# Changing a minibinder against an ArsR/SmtB family transcription factor

The binder covered a mostly helical, largely nonpolar surface on an ArsR/SmtB family transcription factor from Rhodospirillales. The starting design, 81 residues long, laid three helices against it.

Target sequence: MNLVAGEVSELMRALANPHRLMLLCQLVEGEKSVGELAEALDLRQPTVSQHLALMRRDDLVRSRREGQVIRYRLGRPEVGRMMGFLYQTFCGPGAAAGPQADEAASDSKSE

Starting binder: SIKKELIRLAAAIKRADRSFLRALAKVILPGVDDDDEEVEEVIELLIEAKRDFRSGAVEWFKEEGGDDDDDVEEFLRLIDA

This is the structural model for those sequences.
Amino acid sequence: MNLVAGEVSELMRALANPHRLMLLCQLVEGEKSVGELAEALDLRQPTVSQHLALMRRDDLVRSRREGQVIRYRLGRPEVGRMMGFLYQTFCGPGAAAGPQADEAASDSKSE
Amino acid sequence: SIKKELIRLAAAIKRADRSFLRALAKVILPGVDDDDEEVEEVIELLIEAKRDFRSGAVEWFKEEGGDDDDDVEEFLRLIDA
Repeated sequence: MNLVAGEVSELMRALANPHRLMLLCQLVEGEKSVGELAEALDLRQPTVSQHLALMRRDDLVRSRREGQVIRYRLGRPEVGRMMGFLYQTFCGPGAAAGPQADEAASDSKSE
Repeated sequence: SIKKELIRLAAAIKRADRSFLRALAKVILPGVDDDDEEVEEVIELLIEAKRDFRSGAVEWFKEEGGDDDDDVEEFLRLIDA
């Protein structure tokens, strides 16, 4: 019923946090573990875990245990719809999806 | 860098006009008509959240090692329009 007011504010706050924004974008693609997210975004696992824990409290993500690992996914279906819409609008296929758009950081000139 | 990607995203969010916010509201509230009062309420909440987005972003730049004041200043210009 009132699924919008809290989620909109918390989603906008997460969009203002680059780590959380990039984590949510990664989860649009599917479920991922802390290790997978940390590796994809070149972040340390404690940093990733901290952001995921905070977003889980706001129901932006949900987790499940799979053996020794915890896998995360987008939380409520409304969050998935919002993130999908935002992703298509701002990070759509033509705009190169998120982290895959970073340059190779090789400035060395070799002949 | 992640900072430059965030600046690009913030600029895109800043350009979101009321028409975009209405489209987003309808994604959040499936099955409602364009003229539904709930759509207008969501639009107003999104406008308020845009204000909160600014404050959260400033805190993030400070928290993640915002030694580069030029990046913070550019970001604030883009989201303040």

All structures were models, and every effect on binding came from a calculation rather than an experiment. Each mutant was built on the current lead, initially the starting design, and compared with it. Residues belong to the binder unless labelled as the target's.

## Mutant 1

L9V in helix 1 with A23R in helix 2 was predicted to bind better and became the lead. The smaller V9 kept target L21 but lost target F90, while L6 reached target M22. R23, like alanine, only grazed target F85. These contacts did not clearly explain the gain.

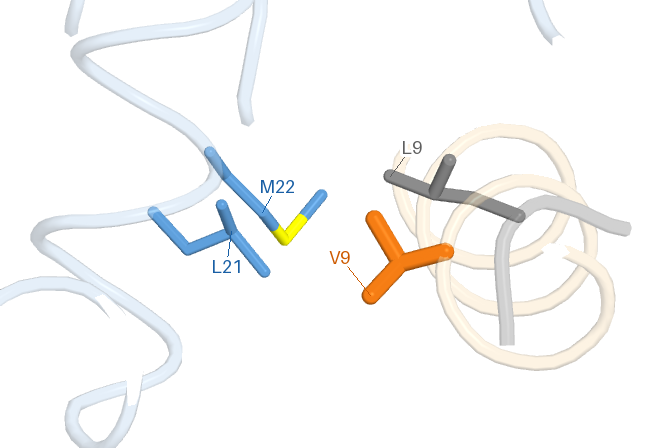
L9V near target L21 and M22, with the old binder overlaid on the new pose: old side chain gray, new orange, target residues blue. In every panel, a dashed line is a polar contact in that particular model; the description keeps to bonds found in a majority of the models.

## Mutant 2

K50F, in helix 3, scored above the current lead and was carried forward. Lysine had made no lasting contact, whereas phenylalanine rested against target L15, and L24 gained target L86. The ring probably helped by covering nonpolar surface that a charged side chain suited poorly.

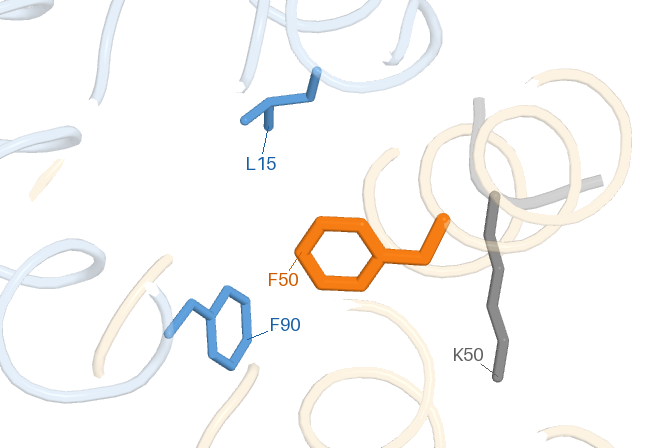
K50F with target L15 and F90.

## Mutant 3

A12Q (helix 1), D17N and L29A (loops), and L45Y (helix 3) were together predicted to bind far worse and were dropped. Previously, A12 had met target F90, L45 had met target M12, L29 had brushed target V8, and D17 had lacked a stable partner. The mutant could not be placed reliably, leaving no new contacts to interpret.

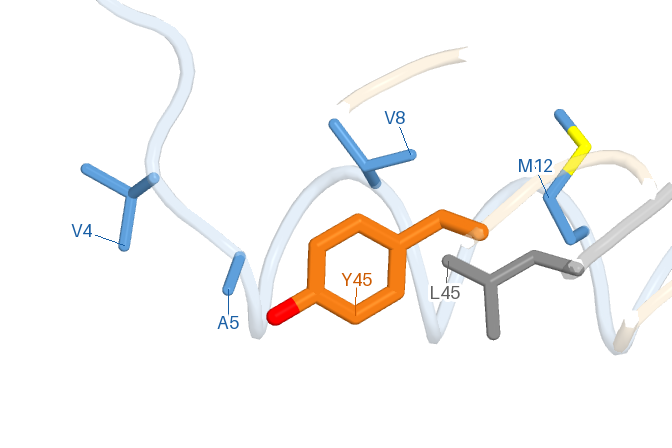
L45Y with target V4, A5, V8 and M12.

## Mutant 4

E41L, L46W, F50W and W60Y, all in helix 3, scored below the current lead, which stayed. L41 found target A5, and W46 spread from target M12 to L15, L86 and F90. However, W50 lost the hold on target L15, and Y60 kept target H19 while giving up P18, M22 and L43. Those losses may have outweighed the added contacts.

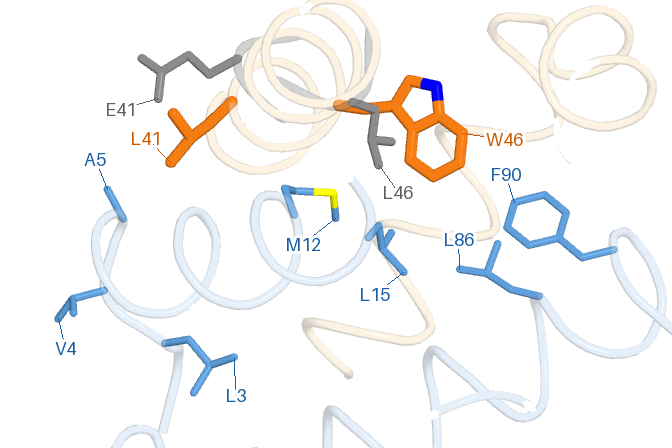
L46W and E41L among target A5, M12, L15, L86 and F90.

## Mutant 5

By the model, A12F in helix 1 with E64N in helix 3 was less likely to bind, so neither was kept. F12 added target T89 to alanine's contact with F90, but F20 lost that same threonine. N64 removed a negative charge near target D42 and found no partner. The new ring may have crowded its neighbours.

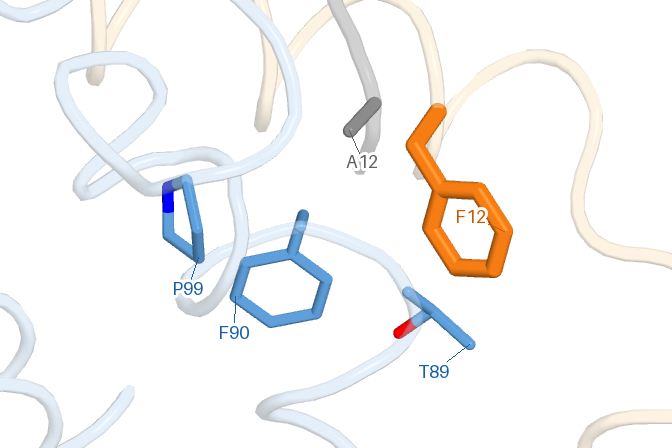
A12F beside target T89 and F90.

## Mutant 6

The helix 1 pair E5Q and I13M was predicted to bind better and took the lead. Q5 settled against target M22, which glutamate had only skimmed, and F53 reached it too. M13 retained isoleucine's contact with target F90. A neutral amide plausibly suited the methionine better than a charge, though neither change was tested alone.

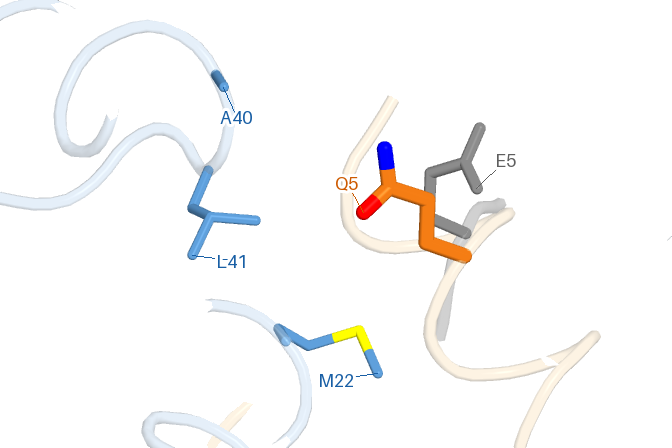
E5Q near target M22, A40 and L41.

## Mutant 7

F20M and I28N, both in helix 2, scored far below the current lead and were discarded. M20 kept target F85 and traded L86 for T89 and F90. I28 had leaned on target M82 and made a backbone hydrogen bond to target R81. N28 lost that bond and only brushed its surroundings, while V27 lost target F85. Asparagine probably fitted this largely greasy spot poorly.

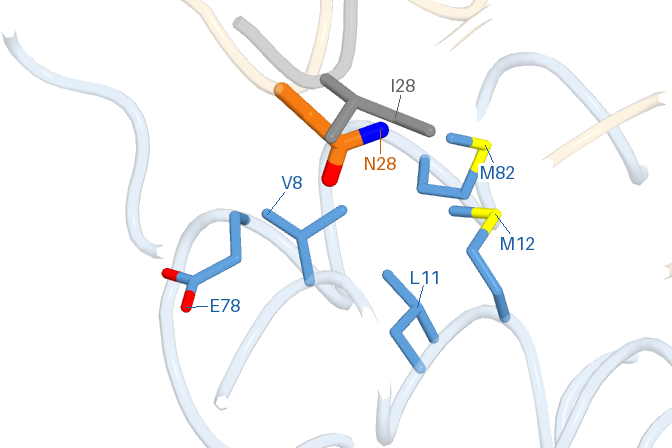
I28N among target V8, L11, M12, E78 and M82.

## Mutant 8

With F20W in helix 2 and L45M in helix 3, predicted binding was about unchanged, and the lead stood. W20 added target F90 to F85 and L86, and M45 extended from target M12 to A5 and V8. V9 lost target M22. Broader contact brought no clear benefit.

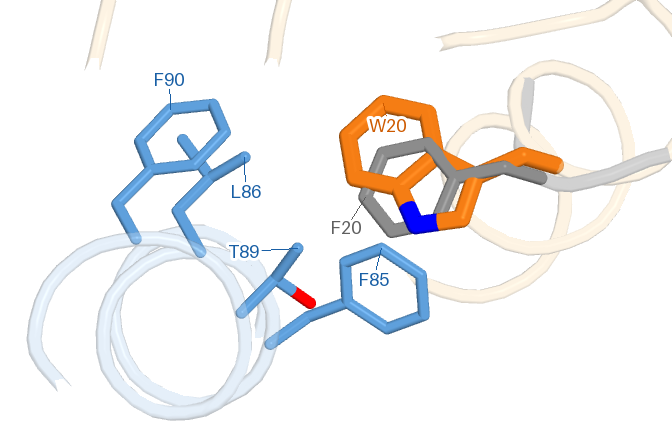
F20W with target F85, L86, T89 and F90.

## Mutant 9

Combining I2M (helix 1), F20W (helix 2), L29F (loop) and G56N (helix 3) gave a new lead, more likely to bind by the model. M2 reached beyond target M22 to P18, H19 and L43, and W20 again added target F90. F29 lay against target L3 and V8, where leucine had only grazed V8, and V32 also gained target L3. Glycine had skimmed target P18; N56 rested on it and hydrogen-bonded to the backbone of target A16. F20W had shown no gain in mutant 8, so the other changes may have mattered more.

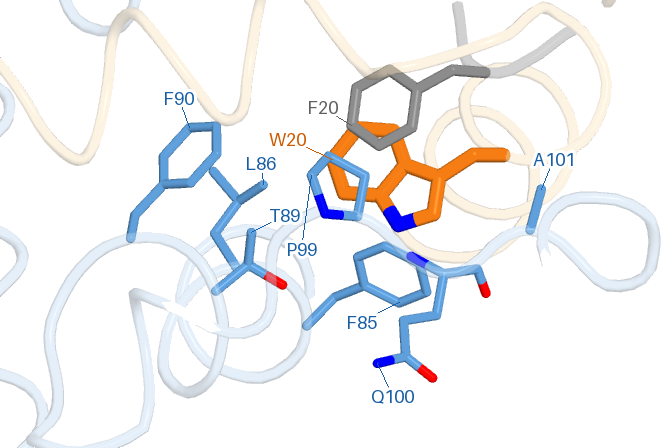
F20W beside target F85, L86, T89 and F90.

## Mutant 10

V27A, in helix 2, scored level with the current lead and was not adopted. Alanine stopped packing against target R81 but kept the backbone hydrogen bond to it, along with target F85. Valine's extra bulk seemed dispensable.

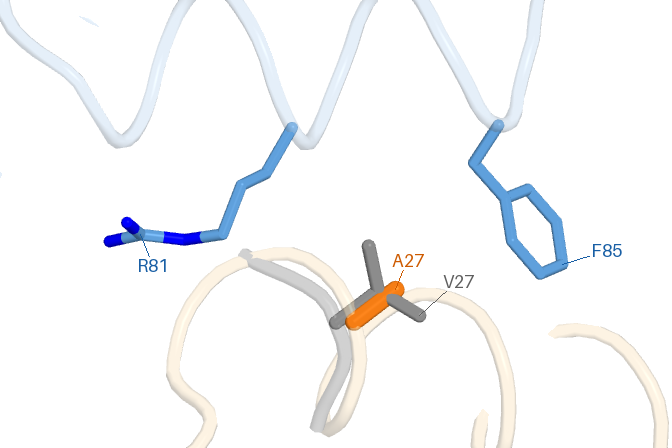
V27A with target R81 and F85.

## Mutant 11

L6V, in helix 1, was predicted to bind about equally well, leaving the lead in place. Valine still met target P18 and M22, although M2 lost target P18 and W20 lost target F90. A shorter nonpolar side chain apparently sufficed.

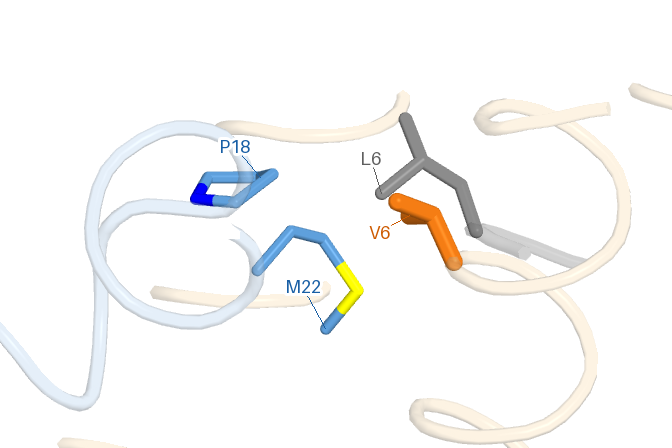
L6V with target P18 and M22.

## Mutant 12

R15H in helix 1 with I28K in helix 2 was far less likely to bind, by the model, and was set aside. H15 touched target P99, where arginine had had no regular partner. K28 stayed against target M82 and formed salt bridges with target E7 and E78. Yet residues 27 and 28 both lost their backbone hydrogen bonds to target R81, P30 lost R81 too, and F29 left target V8. The charge pairs apparently could not repay this disruption.

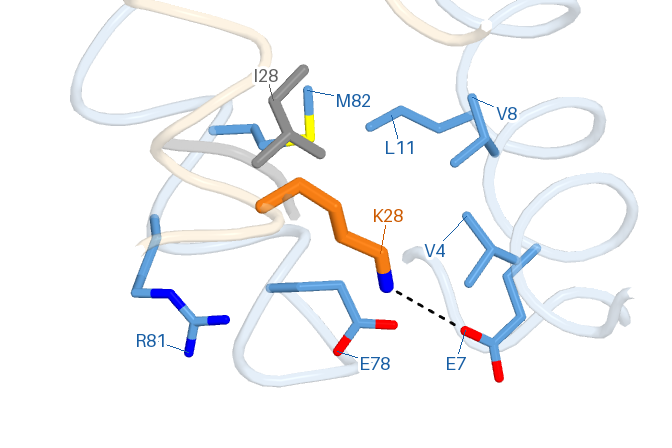
I28K near target E7, E78, R81 and M82.

## Mutant 13

L6N (helix 1), R23K and I28V (helix 2), and N56Q (helix 3) scored far below the current lead and were not retained. N6 loosened from target P18 and M22, as did K23 from target F85. V28 kept target M82 and the bond to R81 while adding E78, and Q56 preserved asparagine's contacts. Weaker nonpolar packing was a plausible cause, but no single change could be blamed.

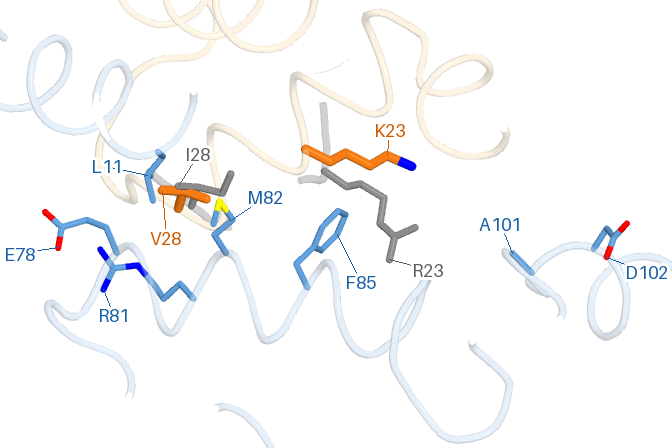
I28V and R23K near target E78, R81, M82 and F85.

## Mutant 14

Pairing L6V (helix 1) with V27A (helix 2) made little predicted difference, and the lead remained. V6 kept target P18 and M22, though M2 again lost P18. A27 kept target F85 and its bond to R81 but no longer packed against that arginine. The two trims were tolerated together, as they had been separately.

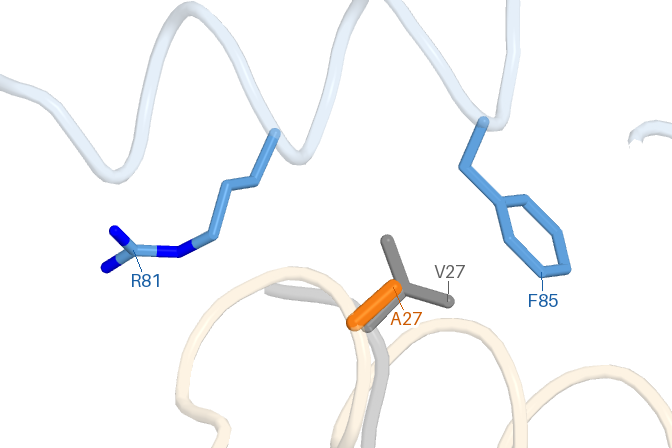
V27A beside target R81 and F85.

## Mutant 15

W20F and V27A (helix 2), V32S (loop) and N56R (helix 3) were predicted to bind worse and went no further. F20 lost target F90, S32 lost target L3, and R56 stayed on target P18 without the hydrogen bond to A16. A27 behaved as before. Since changes at 20 and 27 had appeared in level-scoring mutants, those at 32 and 56 were the likelier causes.

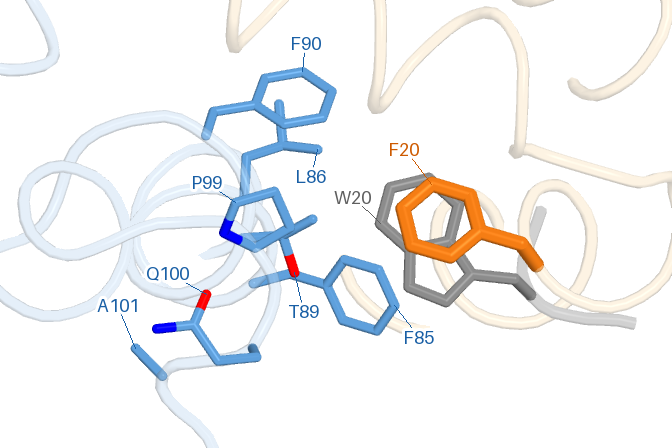
W20F with target F85, L86, T89 and F90.

## Mutant 16

V9L (helix 1), R23S (helix 2), and E41R and V42I (helix 3) scored below the current lead and were left out. L9 added target L21 to F90, but S23 only grazed target F85, where arginine had rested. R41 lost a faint contact with target M1, and I42 brushed target M12 but no longer L3. M2 exchanged target P18 and H19 for L41. The cost may have come from these scattered losses.

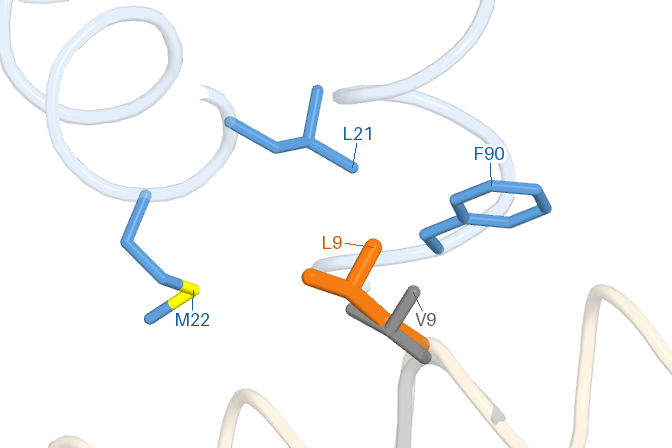
V9L near target L21, M22 and F90.

## The final design

Mutant 9 was the best overall, predicted to bind far better than the start, with a confidently modelled interface. It carried I2M, E5Q, L9V, I13M, F20W, A23R, L29F, K50F and G56N.

Final binder: SMKKQLIRVAAAMKRADRSWLRRLAKVIFPGVDDDDEEVEEVIELLIEAFRDFRSNAVEWFKEEGGDDDDDVEEFLRLIDA

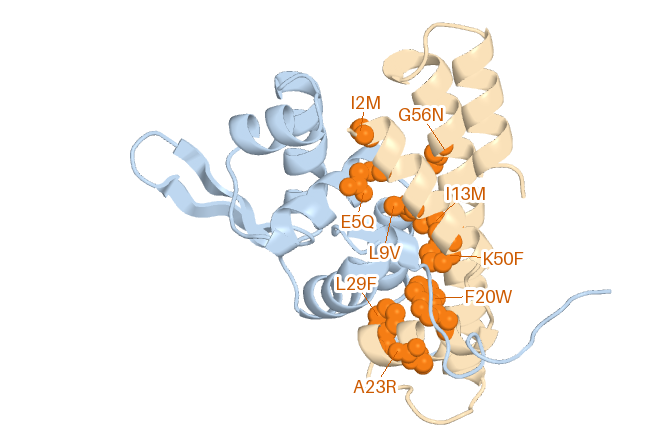
The final complex, target pale blue and binder pale orange, with side chains that differ from the start as orange spheres.

## What this target wants

The predictions favored broad nonpolar coverage. M2 and L6 covered target P18 and M22, with a neutral Q5 alongside. V9, a small A12, M13, W20 and L24 surrounded the target patch of F85, L86 and F90. L45 and L46 met target M12, and F29 and V32 covered target L3. Phenylalanine at 50, against target L15, was the only improvement traced to a single change.

The favored polar contacts ran from the backbone of 27 and 28 to target R81, and from an amide at 56 to the backbone of target A16. Positions 6 and 27 tolerated smaller nonpolar side chains.

The predictions argued for keeping isoleucine at 28: every mutant that replaced it scored far lower, even with new salt bridges, though each carried other changes. With the same caveat, they disfavored larger residues at 12, polar ones at 6 and 32, and exchanging the aromatics at 50 and 60.